# Editing a minibinder against an Achromobacter Hpt domain

A binder at this site faced a problem of mixed chemistry. Leucine, isoleucine and valine side chains lay close to polar and charged groups, so it had to cover greasy surface without stranding hydrogen-bonding partners. The target was an Hpt domain-containing protein from Achromobacter, possibly just one domain of it, and the binder was a 66-residue minibinder with two main helices.

Target sequence: LGRTLSELTGIAWESPAATGSAEDLKDGQAILDALRQTFLQSCKASLETLRHAQAQGDTAQLLAELHSLGGALNVFRVHDVARDCSELDQAVRQTGIAANAAAIDRLCDALRQMEQHLPPGT

Starting binder: SSSFLEFFSEEEFRRLKEEAKKLIEELVGEAGSEEEREELRDSAEAGLYNIFYRLYERMRRRRARR

Structure prediction before any mutation:
Amino acid sequence: LGRTLSELTGIAWESPAATGSAEDLKDGQAILDALRQTFLQSCKASLETLRHAQAQGDTAQLLAELHSLGGALNVFRVHDVARDCSELDQAVRQTGIAANAAAIDRLCDALRQMEQHLPPGT
Amino acid sequence: SSSFLEFFSEEEFRRLKEEAKKLIEELVGEAGSEEEREELRDSAEAGLYNIFYRLYERMRRRRARR
């Protein structure tokens, strides 16, 4: 919960296009905004995929989703949730989906909360 | 602000991929071990691929509805 929007902005802030004309600056900021909004939609899609895999007992699908979700979370500097993905990945590999239902619930709750915090067009 | 999401030129898409590569390399450069870097790169590429695909689908759907 200690990671903030400033850390996401920091990723975009390091773009080489930070100098120059206002159009270069707007292009870089607009691209970042689209990536951030799409990232939040991807978290919602990941939530749905995790629940589907859980319901089907599809370990391969669940692990694949944790892998890509964790990567996206790290790119956008949401490292604490990304760590949860990694820990859940290892736990599911060792004890399966059913034994880890509570951890899956907690991850899905975290993903739902991220979605709720950034409605489009505030 | 929403019009930008409906329209990306091929050049803008190429720049988006370049920015994504930079983000991945910055993230990977922070990892300590070679094994950790490889795992992080692999997951970050998978994650960004899904994000790009969803962005492309959103743009395509908005254009098709107009």

All structures and binding changes here were computed, and none was measured in the lab. Each design was built from, and compared with, the best one so far, called the working design. Edits always refer to the binder.

## L to F at position 27, E to Q at position 39

Basically, these edits pushed predicted binding downward. L27, on the first helix, had packed against the target's N74 and V75, while F27 kept only N74. Q39, on the second helix, merely grazed target H67. The binder shifted and its E30 lost a salt bridge to target R77. The ring may have fitted poorly, but neither edit was tested alone.

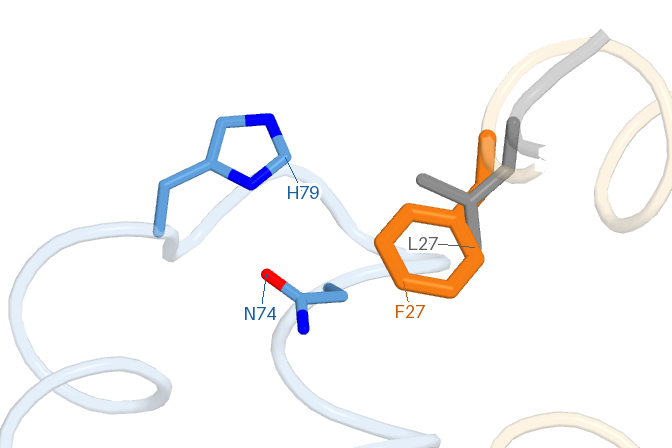
L to F at position 27 near target N74 and H79, with the old binder overlaid on the new pose, the old side chain gray, the new one orange and target residues blue. In every panel, a dashed line is a polar contact in that particular model; the text goes by what most predictions agree on, which may be fewer bonds.

## D to S at position 42, F to W at position 52

With these second-helix edits, the target was expected to be held about as tightly. S42 preserved the aspartate's hydrogen bond to target H67, though not its packing. W52 had no lasting contact, where phenylalanine had touched target L35. Neither edit was kept.

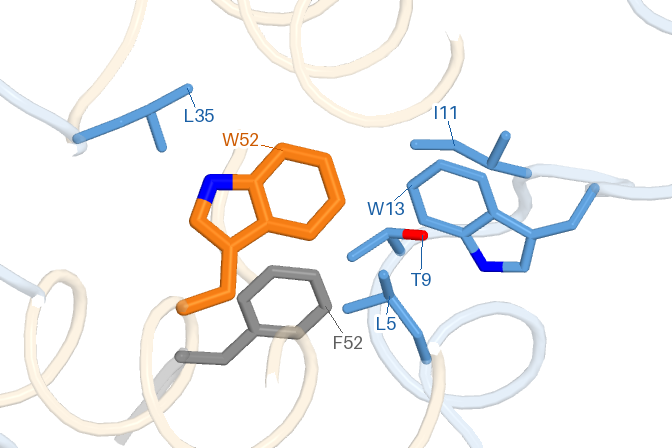
F to W at position 52, with target L5, T9, I11, W13 and L35.

## E to Q at position 12

This variant was predicted to bind more avidly than the working design. E12, on the first helix, had made no stable contact, whereas Q12 brushed the target's T19, E23 and L25. Removing a negative charge near E23 may have eased repulsion. The pose also shifted, giving binder R54 hydrogen bonds to target S46 and the backbone of S42. This became the working design.

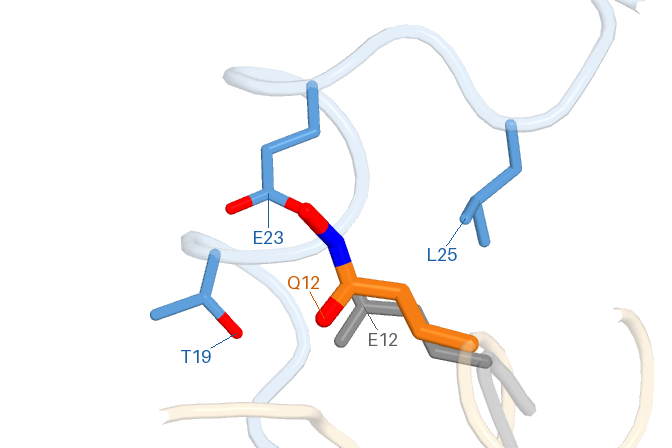
E to Q at position 12 near target T19, E23 and L25, with the old binder overlaid on the new pose.

## R to H at position 15

The modelled interface bound far worse. R15, on the first helix, had rested against target I31, and the shorter histidine found no steady partner, suggesting that reach mattered. As the binder moved, its F4 left target A34, its E19 left I31, and its D42 lost the hydrogen bond to H67.

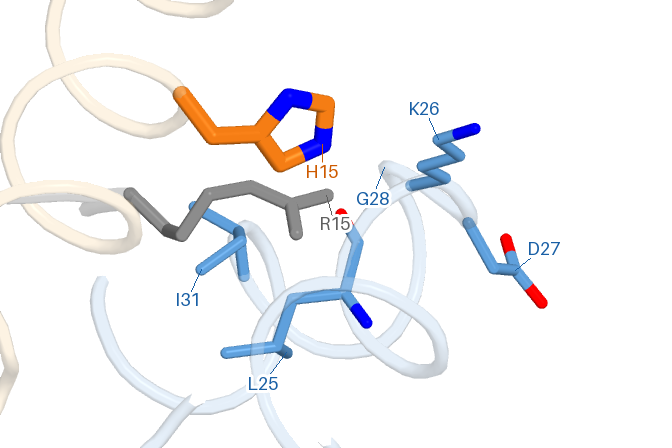
R to H at position 15, with target L25, K26, D27, G28 and I31.

## Q to E at position 12, L to A at position 27

Here the edits lowered predicted binding. Restoring glutamate gave up Q12's light contacts. A27 still touched target N74 and V75, but the pose shifted and binder L16 came off target L35. Undoing the earlier gain could account for the drop, so alanine's share was unclear.

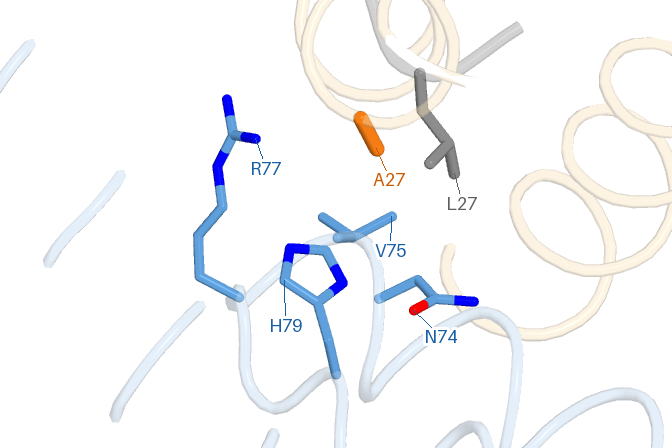
L to A at position 27, with target N74, V75, R77 and H79.

## L to R at position 16

This edit pushed computed binding sharply downward. L16 had packed from the first helix onto the target's I31 and L35, while arginine only skimmed L35. A charged group was probably a poor match for that hydrophobic patch.

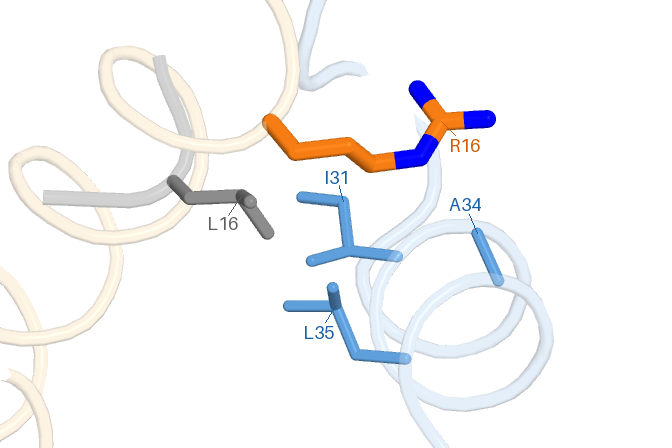
L to R at position 16, with target I31, A34 and L35.

## R to I at position 15

With isoleucine here, the target was predicted to be held more weakly. The contact with target I31 disappeared and the binder adopted a different pose. Hydrophobicity alone apparently could not replace arginine's long, charged side chain.

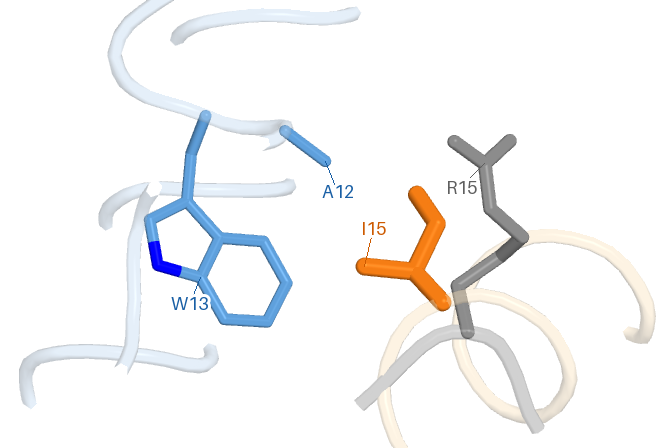
R to I at position 15 near target A12 and W13, with the old binder overlaid on the new pose.

## R to L at position 58

This variant was expected to bind less avidly than the working design. R58, late in the second helix, had only grazed target Q41, and leucine made no stable contact. That small loss hardly explained the result, though the shifted pose also cost packing on target I31, A34 and A45.

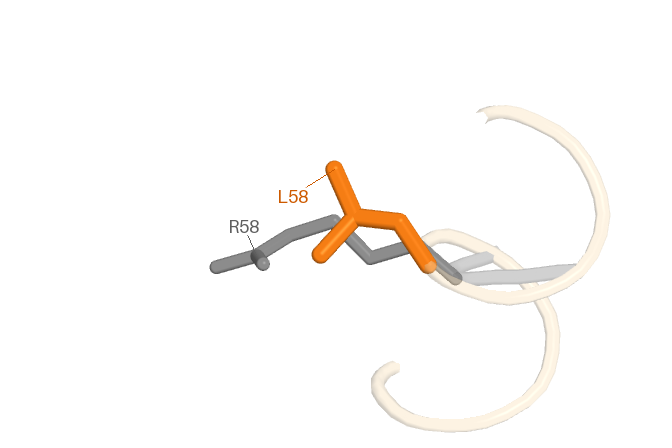
R to L at position 58, with the old binder overlaid on the new pose and no target residue near enough to draw.

## F to D at position 4, L to A at position 27

The predicted interface bound much worse. F4, in the binder's N-terminal loop, had covered target A34 and Q37, and aspartate held neither. This time A27 lost target N74 and V75 and just brushed R77. Both edits stripped away nonpolar surface, so the blame could not be divided.

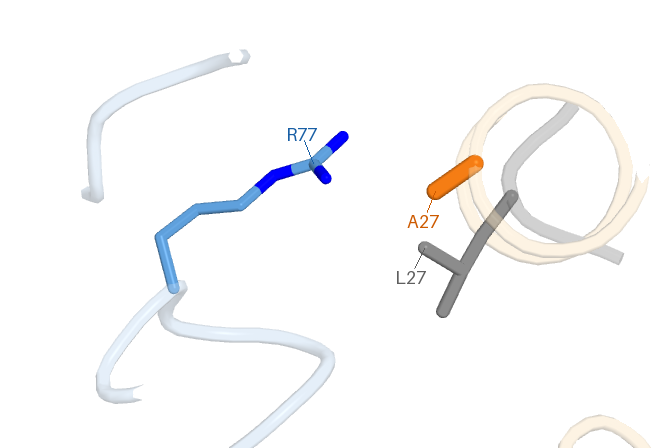
L to A at position 27 near target R77, with the old binder overlaid on the new pose.

## L to Q at position 27

Here glutamine greatly lowered predicted binding. Like phenylalanine, it kept target N74 but lost V75, and binder E30 again lost its salt bridge to R77. An amide probably offered valine less nonpolar surface than leucine had.

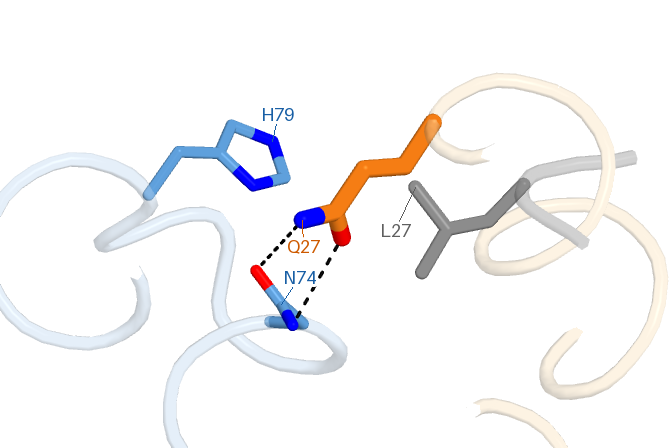
L to Q at position 27 near target N74 and H79, with the old binder overlaid on the new pose.

## A to Q at position 44

This edit drove modelled binding steeply downward. A44, on the second helix, had lightly touched the target's G71 and V75. The variant could not be placed with confidence, so its contacts were unknown. Glutamine may have been too large for the gap between the helices of binder and target.

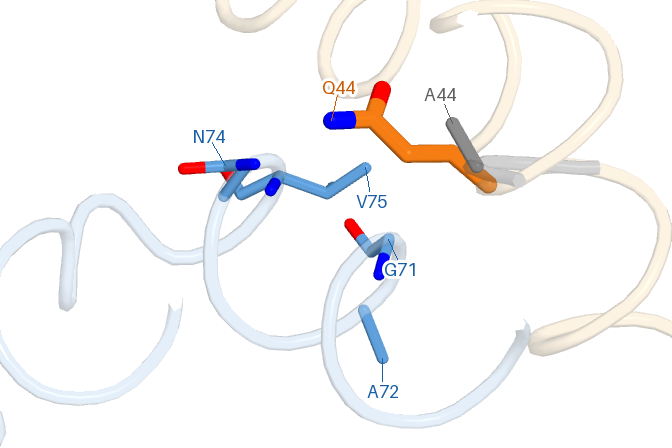
A to Q at position 44 near target G71, A72, N74 and V75, with the variant overlaid on the earlier pose.

## E to L at position 30, R to K at position 54

With this pair, the target was expected to be held far more weakly. L30, on the first helix, gave up the salt bridge to target R77, although binder E26 took it over. On the second helix, R54 had hydrogen-bonded to target S42 and S46, packed on S42 and A45, and paired with E65. Lysine retained only the S42 packing. It plausibly lacked the guanidinium group's ability to bond in several directions, but the edits were not separated.

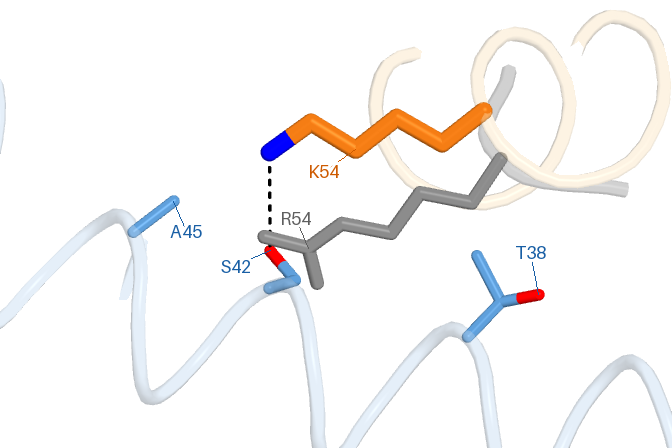
R to K at position 54 near target T38, S42 and A45, with the old binder overlaid on the new pose.

## L to M at position 16, L to R at position 27

This variant was predicted to bind far more avidly than the working design. M16 kept the target's I31 and L35 and added A34, as suited a flexible, nonpolar chain. R27 packed on target N74, V75 and R77 and hydrogen-bonded to N74, despite the like charge on R77. Its long stem may have stood in for leucine while its tip supplied polarity.

Binder R15 and K17 also gained hydrogen bonds to the target backbone, at K26 and L8 respectively. Neither edit could be credited alone, and both joined Q12 in the working design.

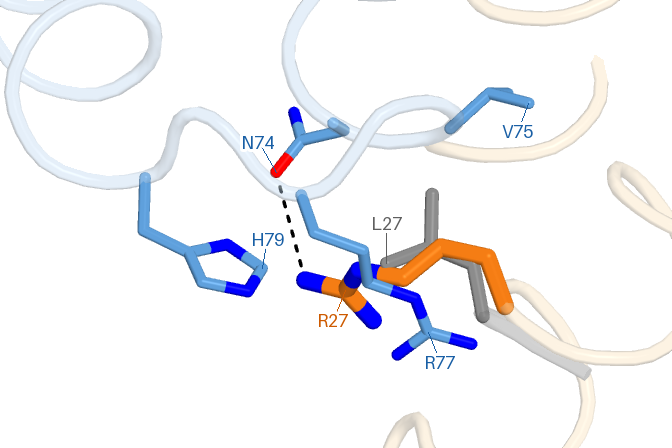
L to R at position 27, with target N74, V75, R77 and H79.

## I to M at position 51

The modelled interface bound about the same. M51, on the second helix, kept isoleucine's packing on target T38, F39 and S42 and also reached F76. The newly gained backbone bonds from binder R15 and K17 vanished, perhaps offsetting that. I51 stayed.

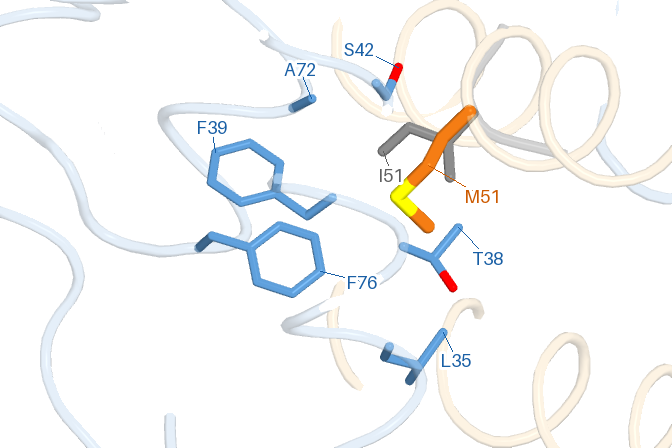
I to M at position 51, with target L35, T38, F39, S42, A72 and F76.

## R to Q at position 15, S to R at position 43

Here the edits lowered predicted binding severely. R15 had been bonding to the backbone of target L25 and K26 and packing on K26 and I31, and glutamine lost all of this. R43, on the second helix, touched target H67 as serine had. The earlier substitutions pointed toward position 15, though R43 could also have contributed.

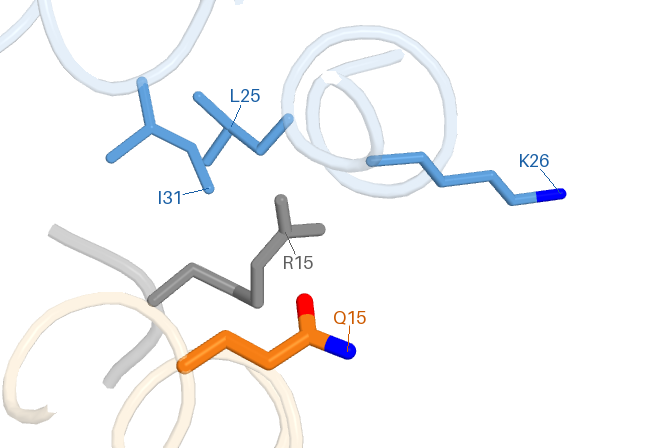
R to Q at position 15, with target L25, K26 and I31.

## K to A at position 22

This edit left predicted binding essentially where it was. Neither side chain at this first-helix position made lasting contact with the target, so there was probably little to gain or lose. K22 stayed.

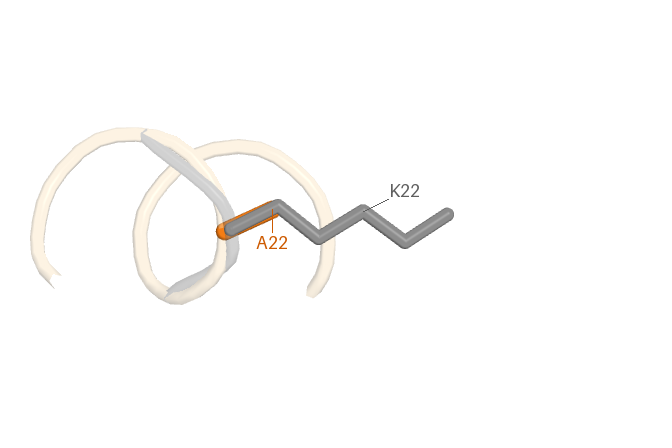
K to A at position 22, with no target residue near enough to draw.

## The resulting design

The best design carried E to Q at position 12, L to M at position 16 and L to R at position 27. It was predicted to bind far better than the start, with a confidently modelled interface.

Final binder: SSSFLEFFSEEQFRRMKEEAKKLIEERVGEAGSEEEREELRDSAEAGLYNIFYRLYERMRRRRARR

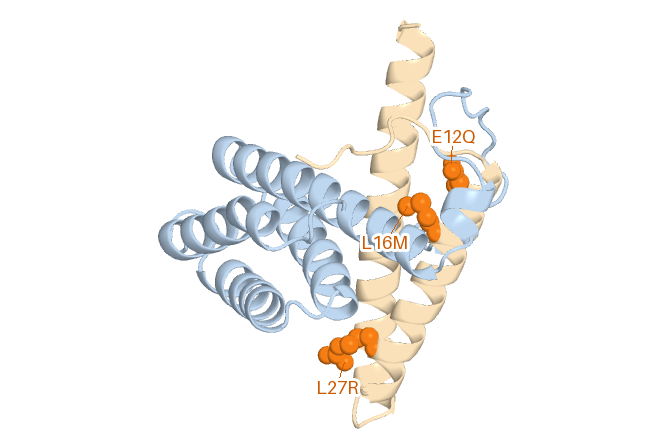
The final complex, with the target pale blue, the binder pale orange and the side chains that differ from the start as orange spheres.

## What this target wants

The predictions favored nonpolar packing supported by long, hydrogen-bonding side chains. On the binder's first helix, that meant neutral glutamine at 12, arginine at 15 reaching the target backbone, and leucine or methionine at 16 against target I31 and L35. Position 27 did best covering target V75 and bonding to N74, as arginine did alongside M16.

On the second helix, they favored small alanine at 44, isoleucine or methionine at 51 against target T38 and F39, and arginine at 58. They also supported keeping F4, E30 and the richly connected R54, although these were only edited in pairs.

The changes to avoid were shortening R15, putting arginine at 16, glutamine at 27 or 44, or leucine at 58. Phenylalanine and alanine at 27 also fared poorly, but only in combination with other edits.